User: How does a small helical protein grip a surface of exposed hydrophobic side chains mixed with polar loops and backbone groups? The target is an MD-2-related lipid-recognition domain-containing protein from Tetranychus, possibly just one domain of it.

Target sequence: MIRTIAIFALFVACAQARNISFTNCASNGKIINVNVVPCDSDPCDFEPGQEVKLNGSFVSYKSESNPVLKTEVKMGNSWVQYPDVDTDACKYTSCPVKANNTYAYNVTLKVINWPVSFETEMRFRLLDSDEDTELVCGNTTIKVSNN

Starting minibinder: MARRRYRFEEDEELSPDERELIREVEREVRERGGVDEEEIREFVIMYLQFYRILYKMNRAEKPGASARKIRRLAREVLEEIKDPLYKEFKKQRQ

Structure prediction before any mutation:
């Protein structure tokens, strides 16, 4: 009896969203905000395997019908592409992207099953279809904790 | 040493490059001292898990690259983070 009720209560208590600190790293556009669910600290402290939703808005100063998304995590001095996030940015925002218009984005990803706790940077880059021009770039710190 | 000393999940076998990686990291950690054989085994398992993650990530980024190149890229990153990984591993065991 009590365990069933406690399970429901714990499930509800786990869903918290937060706007997080980030830096814009491109000159051809800007990220307006980054909201993360679930997240109850800044930097967010994730568990391996956790499903995470990122949403917010951005502006590109250049038009692009088929933007490419690069999702990267910093490992040492290298940026390594995050798996299982599609590079077709139109899956996560409205396309075509018209210059100087504001667009919402929504990305769901699963935290890699890292076998150790660590803190690092993640970077999200929106590129033109040729991957020559960086339209939008956001950089943030994340923490992964193994329990 | 040639036996199946390291197991991951079920009957997953080790590739030749993974066996070489294991020998190298095992030797290095043992040379650092202050660790017992169980600690060495646990770190090597974690290190190999990290190697496999990096290989998968590099393969996804560069699907046309040779397996040799993908392994080299994964090893390069792993080498850069080996010391901080070891420090974090030791901290978590306390």
């Amino acid at each position: 009896m009590i365990r069933t009720i406690a399970i429901f209560a714990l499930f509800v208590a786990c869903a918290q969203a937060r706007n997080i600190s980030f830096t814009n790293c491109a000159s051809n556009g800007k990220i307006i905000n980054v909201n993360v669910v679930p997240c109850d600290s800044d930097p967010c402290d994730f568990e391996p395997g956790q499903e995470v939703k990122l949403n917010g808005s951005f502006v590109s100063y250049k038009s692009e019908s088929n933007p490419v998304l690069k999702t990267e995590v910093k490992m040492g001095n290298s940026w390594v592409q995050y798996p299982d996030v599609d590079t077709d940015a139109c899956k996560y925002t409205s396309c075509p992207v018209k210059a100087n218009n504001t667009y919402a984005y929504n990305v769901t990803l699963k935290v890699i099953n890292w076998p150790v706790s660590f803190e690092t940077e993640m970077r999200f880059r929106l590129l033109d279809s040729d991957e020559d021009t960086e339209l939008v770039c956001g950089n943030t710190t994340i923490k992964v904790s193994n329990n | 040493m040639a036996r199946r000393r390291y197991r991951f999940e079920e009957d997953e076998e080790l590739s030749p490059d993974e066996r070489e990686l294991i020998r190298e990291v095992e030797r290095e950690v043992r040379e650092r001292g202050g660790v017992d054989e169980e600690e060495i085994r646990e770190f090597v398992i974690m290190y190999l898990q990290f190697y496999r993650i990096l290989y998968k990530m590099n393969r996804a980024e560069k699907p046309g690259a040779s397996a040799r190149k993908i392994r080299r890229l994964a090893r390069e990153v792993l080498e850069e983070i080996k010391d901080p990984l070891y420090k974090e591993f030791k901290k978590q065991r306390q």

Expert: It has to cover the nonpolar groups without stranding polar ones away from water. At the start, binder helices 2 and 3 lie against target Met75, Val80 and the loop from Ile112 to Ser117. All structures and outcomes here are computed, not measured.

User: The first round is Val25Ala. What does that do?

Expert: Val25, in binder helix 1, has no lasting contact with the target. The change is predicted to strengthen binding and is kept. Ala25 makes no contact either, though binder Gln92 now rests against target Val116. Alanine suits helices better than valine, which may help, but the contacts offer no clear explanation.

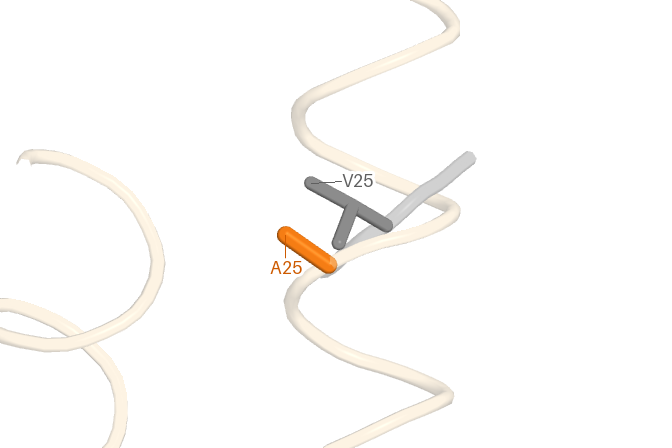
Val25Ala, with no target residue near enough to draw; in the close-ups, old side chains are gray, new ones orange and target residues blue. Dashes in these pictures mark polar contacts in a single prediction; only those that persist from model to model count as bonds in the text.

User: What about Met57Pro + Glu61Ile?

Expert: Both are in binder helix 2. Met57 lies against target Val80, Pro83, Ile112 and Trp114, and Glu61 against target Gln81. The calculation strongly disfavors the pair and finds no reliable binding arrangement. Proline probably disrupts the helix while removing a long nonpolar side chain, although the two changes cannot be separated.

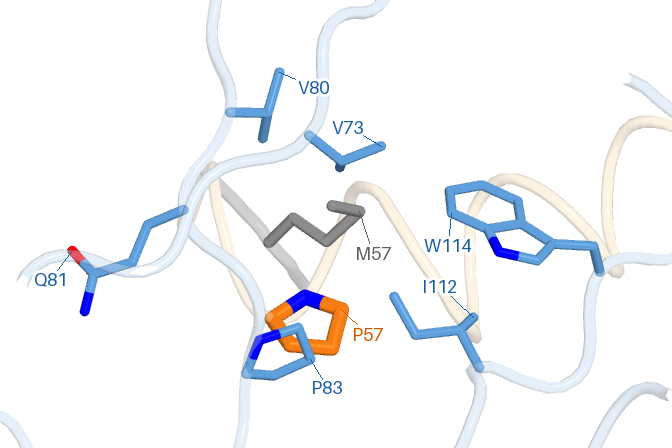
Met57Pro laid onto the earlier design's pose, with target Val80, Pro83, Ile112 and Trp114.

User: And Asn58Leu?

Expert: Asn58, in binder helix 2, only grazes target Val80. The variant is a better predicted binder and becomes the best design so far. Leu58 packs against that valine, and binder Glu61 gains a hydrogen bond to the backbone of target Gln81, while binder Gln92 leaves target Val116. Leucine likely covers a nonpolar neighbor better than a polar amide can.

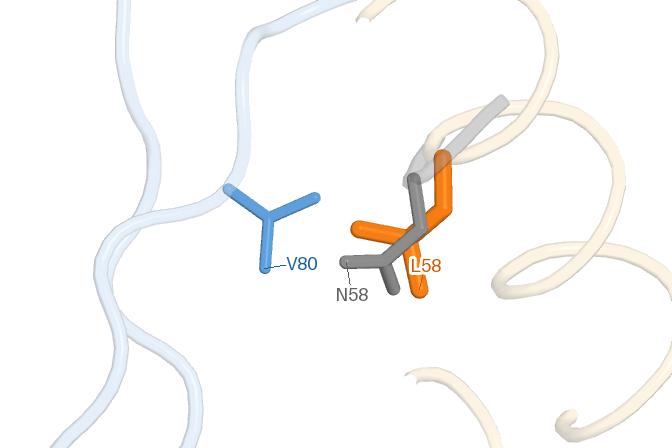
Asn58Leu beside target Val80.

User: How does Met46Ile + Met57Thr + Glu80Ser fare?

Expert: In binder helix 2, Met46 touches target Pro115 and Val116, and Met57 covers the patch around target Trp114. Glu80, in helix 3, hydrogen-bonds to target Ser78 and the backbone of Asn77. The predicted effect is strongly negative, with no dependable pose. All the replacements have less reach, so several contacts may fail together.

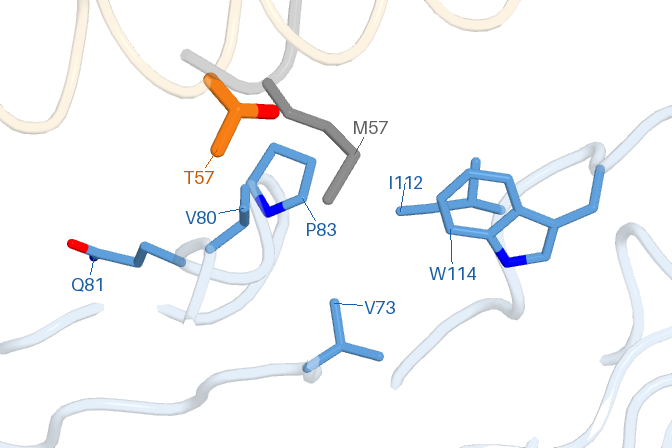
Met57Thr with target Val80, Pro83, Ile112 and Trp114.

User: What happens with Val35Leu + Glu61Gln?

Expert: Val35 sits in a binder loop, clear of the target. Binder Glu61 leans on target Gln81 and hydrogen-bonds to its backbone. Predicted binding is essentially unchanged, and the pair is not kept. Leu35 stays out of contact, while Gln61 preserves both interactions, suggesting that they do not require a negative charge.

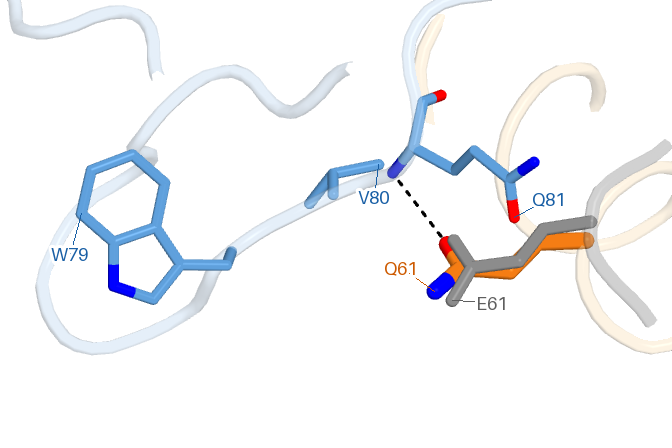
Glu61Gln with target Trp79, Val80 and Gln81.

User: And Leu85Tyr?

Expert: Leu85, in binder helix 3, just brushes target Val116. This variant is a much poorer predicted binder. Tyr85 does pack against Val116, but binder Phe50 loses its own contact with that residue. The bulky ring may crowd a neighbor that is already well placed, so a new contact need not be a net gain.

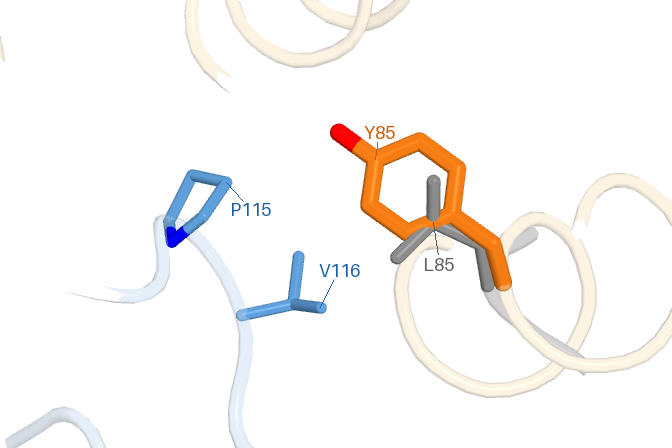
Leu85Tyr with target Pro115 and Val116.

User: What comes of Arg71His + Ile81Met?

Expert: Both belong to binder helix 3, where Arg71 has no steady target partner and Ile81 touches target Met75. The calculation favors the pair, and both are carried forward. His71 remains out of contact, while Met81 keeps target Met75 and extends to Gly76 and Phe118. Methionine's longer, flexible chain plausibly fills this nonpolar recess better, though neither change is tested alone.

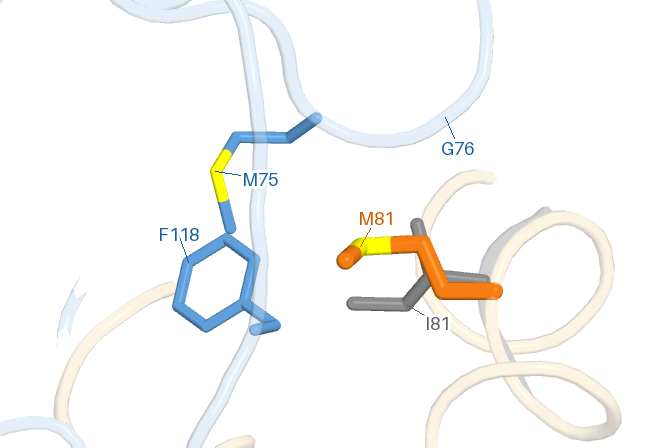
Ile81Met with target Met75, Gly76 and Phe118.

User: How about Glu88Thr + Gln92Val?

Expert: Farther along binder helix 3, Glu88 rests on target Ser117, and Gln92 now hydrogen-bonds to target Asn146. Together the changes are predicted to weaken binding. Thr88 only skims target Val116 and Ser117, Val92 makes no lasting contact, and binder Met81 loses target Phe118. Valine cannot replace the side-chain hydrogen bond, and two beta-branched residues may also unsettle the helix.

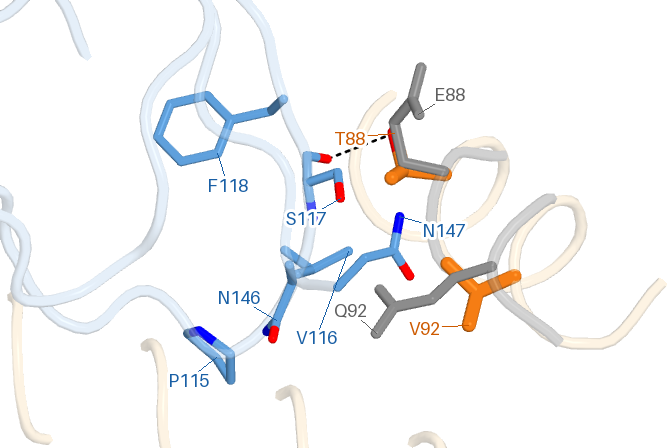
Gln92Val and Glu88Thr with target Val116, Ser117, Phe118 and Asn146.

User: What does Leu54Met + Glu80Leu + Leu85Met do?

Expert: Binder Leu54, in helix 2, lightly touches target Met75 and Val80, as binder Leu85 does target Val116. Binder Glu80 lies against target Asn77 and hydrogen-bonds to its backbone. The combination is heavily disfavored by the calculation, and no trustworthy pose emerges. Leucine cannot make Glu80's hydrogen bond, a possible cause, but either methionine could contribute.

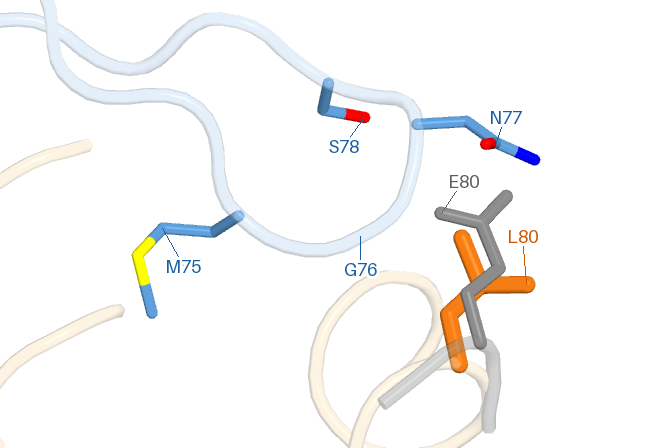
Glu80Leu with target Met75, Gly76, Asn77 and Ser78.

User: And Leu54Glu by itself?

Expert: Binder Leu54 still sits at the fringe of target Met75 and Val80. Glutamate here is predicted to weaken binding sharply. It packs on target Met75 and hydrogen-bonds to Trp114, and binder Leu85 settles onto target Val116. However, binder Phe50 and Met81 both lose target Phe118, and binder Met57 loses target Trp114. Burying a charge among nonpolar groups probably costs more than the hydrogen bond repays.

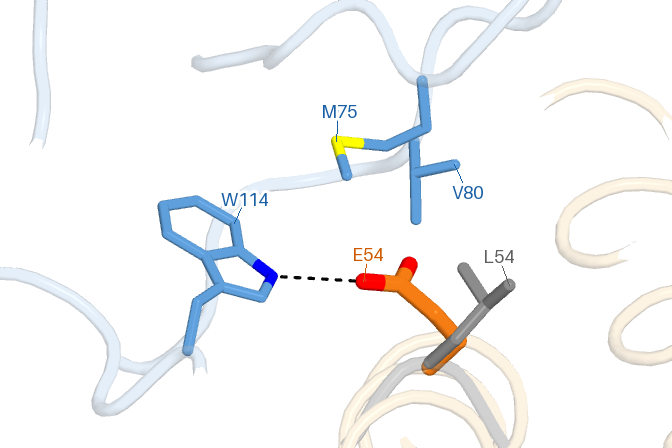
Leu54Glu with target Met75, Val80 and Trp114.

User: What about Arg4Lys?

Expert: Arg4, in a loop near the binder's N-terminus, has no consistent target contact. The predicted effect is neutral, so arginine stays. Lys4 hydrogen-bonds to target Asn146 and binder Tyr6 meets target Pro115, but these peripheral contacts apparently add little.

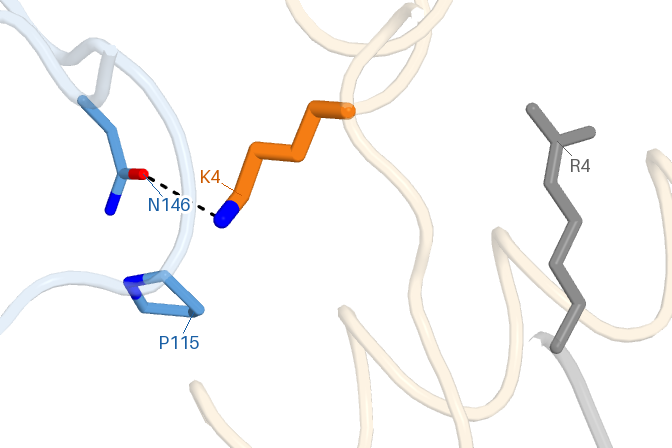
Arg4Lys with target Pro115 and Asn146, the old binder laid onto the new pose.

User: How does Ile53Tyr + Leu58Gly + Met81Gln turn out?

Expert: Binder Ile53, in helix 2, packs against target Trp114. Binder Leu58 covers target Val80, and binder Met81 meets target Met75, Gly76 and Phe118. The result is a far poorer predicted binder with no credible pose. Tyrosine adds bulk, glycine removes packing and loosens helices, and glutamine brings polarity into a hydrophobic spot. Any of these could be responsible.

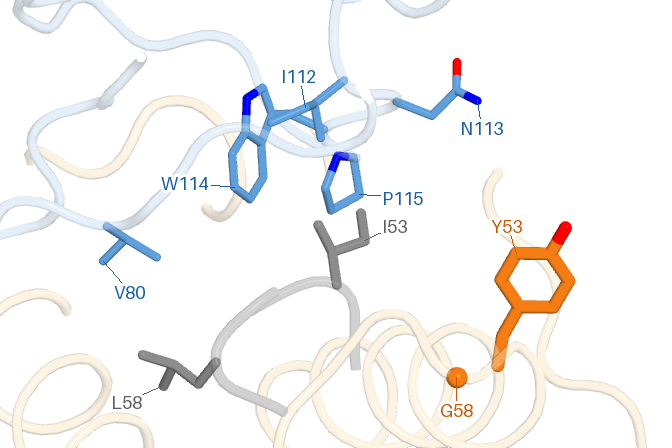
Ile53Tyr and Leu58Gly laid onto the earlier design's pose, with target Val80, Ile112, Trp114 and Pro115.

User: And Met46Trp + Phe50Leu + Glu80Gln?

Expert: Binder Met46 rests on target Pro115 and Val116. Phe50, a helical turn away, spans those residues plus target Met75, Trp114 and Phe118, while binder Glu80 holds target Asn77. The calculation disfavors this set by a wide margin.

Trp46 retains only target Val116, and Leu50 only target Trp114, which binder Met57 loses. Gln80 keeps the backbone bond to target Asn77, touches Gly76 and hydrogen-bonds to Ser78. Binder Leu54 and Leu85 close in on target Met75 and Val116, respectively. Those gains seem unable to offset the thinner central packing, with the missing phenylalanine ring a likely but unproven culprit.

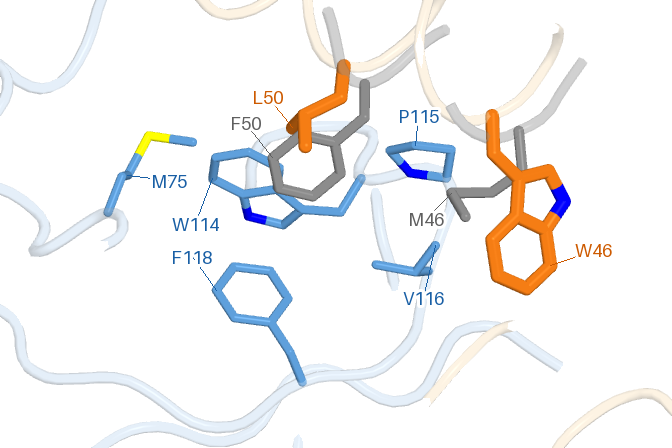
Phe50Leu and Met46Trp with target Met75, Trp114, Pro115, Val116 and Phe118.

User: What does Glu61Leu do?

Expert: Binder Glu61 both packs on target Gln81 and hydrogen-bonds to its backbone. Here the predicted effect is large and negative. Leu61 keeps the packing but loses the bond. Since glutamine is tolerated in the earlier paired change, the position appears to need a polar group that can engage the strand's backbone.

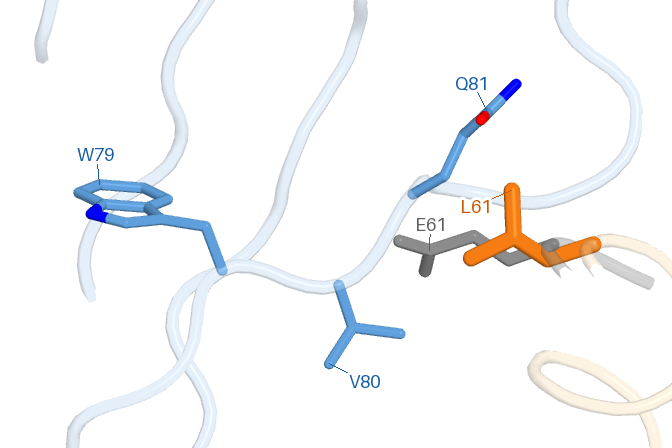
Glu61Leu with target Trp79, Val80 and Gln81.

User: How about Glu61Gln + Val77Ile + Glu88Ser?

Expert: Binder Glu61 has that same hold on target Gln81. In binder helix 3, Val77 touches target Met75 and Glu88 touches target Ser117. This combination is predicted to strengthen binding and becomes the best design so far.

Gln61 hydrogen-bonds to the backbone of target Trp79 and Gln81 and packs on Val80 and Gln81, perhaps because an amide can both donate and accept. Ile77 keeps target Met75 and reaches Ser78, Ser88 hydrogen-bonds to the backbone of target Ser117, and binder Leu54 packs on target Met75. No single change can take the credit, especially as Glu61Gln brings no predicted gain when paired with Val35Leu.

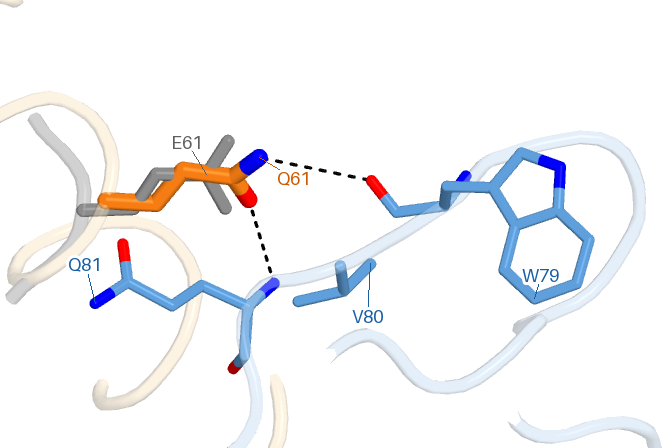
Glu61Gln with target Trp79, Val80 and Gln81.

User: What does Arg4Lys do in this design?

Expert: Binder Arg4 again lacks a steady target partner. The calculation has no real preference, and the change is left out. This time Lys4 makes no lasting contact, suggesting that its earlier bond to target Asn146 is incidental.

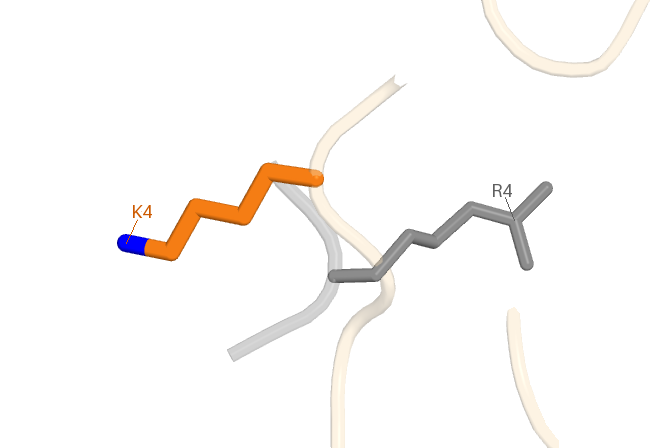
Arg4Lys, with no target residue close enough to draw.

User: And Lys69Glu + Lys82Arg?

Expert: Neither lysine, both in binder helix 3, has a stable contact with the target. Predicted binding stays about level, so both lysines remain. The replacements also stay off the interface, which probably explains why even a charge reversal matters little.

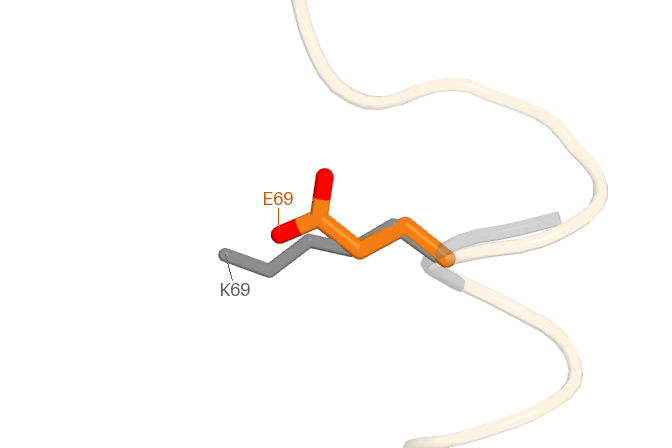
Lys69Glu, with no target residue within drawing range.

User: Which design comes out best overall?

Expert: The one carrying Val25Ala + Asn58Leu + Glu61Gln + Arg71His + Val77Ile + Ile81Met + Glu88Ser. It is a far better predicted binder than the start, and its interface is modelled with confidence.

Final sequence: MARRRYRFEEDEELSPDERELIREAEREVRERGGVDEEEIREFVIMYLQFYRILYKMLRAQKPGASARKIHRLAREILEEMKDPLYKSFKKQRQ

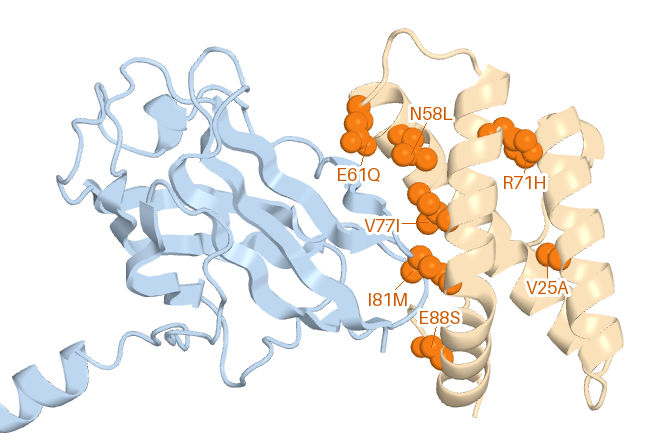
The whole final complex, with the target pale blue, the binder pale orange and side chains that differ from the start as orange spheres.

User: So what does this target want from a binder?

Expert: The predictions favor a continuous hydrophobic center. Binder Phe50 spreads its ring across target Met75, Trp114, Pro115, Val116 and Phe118, flanked by binder Met46, Ile53 and Leu54. Binder Met57 and Leu58 cover the area around target Val80, while binder Ile77 and Met81 close over target Met75, the methionine long enough to reach Phe118.

At the rim, they favor polar side chains that meet exposed target backbone: binder Gln61 at Trp79 and Gln81, binder Glu80 at Asn77, and binder Ser88 and Gln92 at Ser117.

Single changes argue against a charge at binder position 54, a bulky ring at 85 and a nonpolar residue at 61. Combined changes suggest, less firmly, avoiding proline or glycine in helix 2 and shorter side chains at 50 and 57. Throughout, the predictions favor added contacts that leave the central packing intact.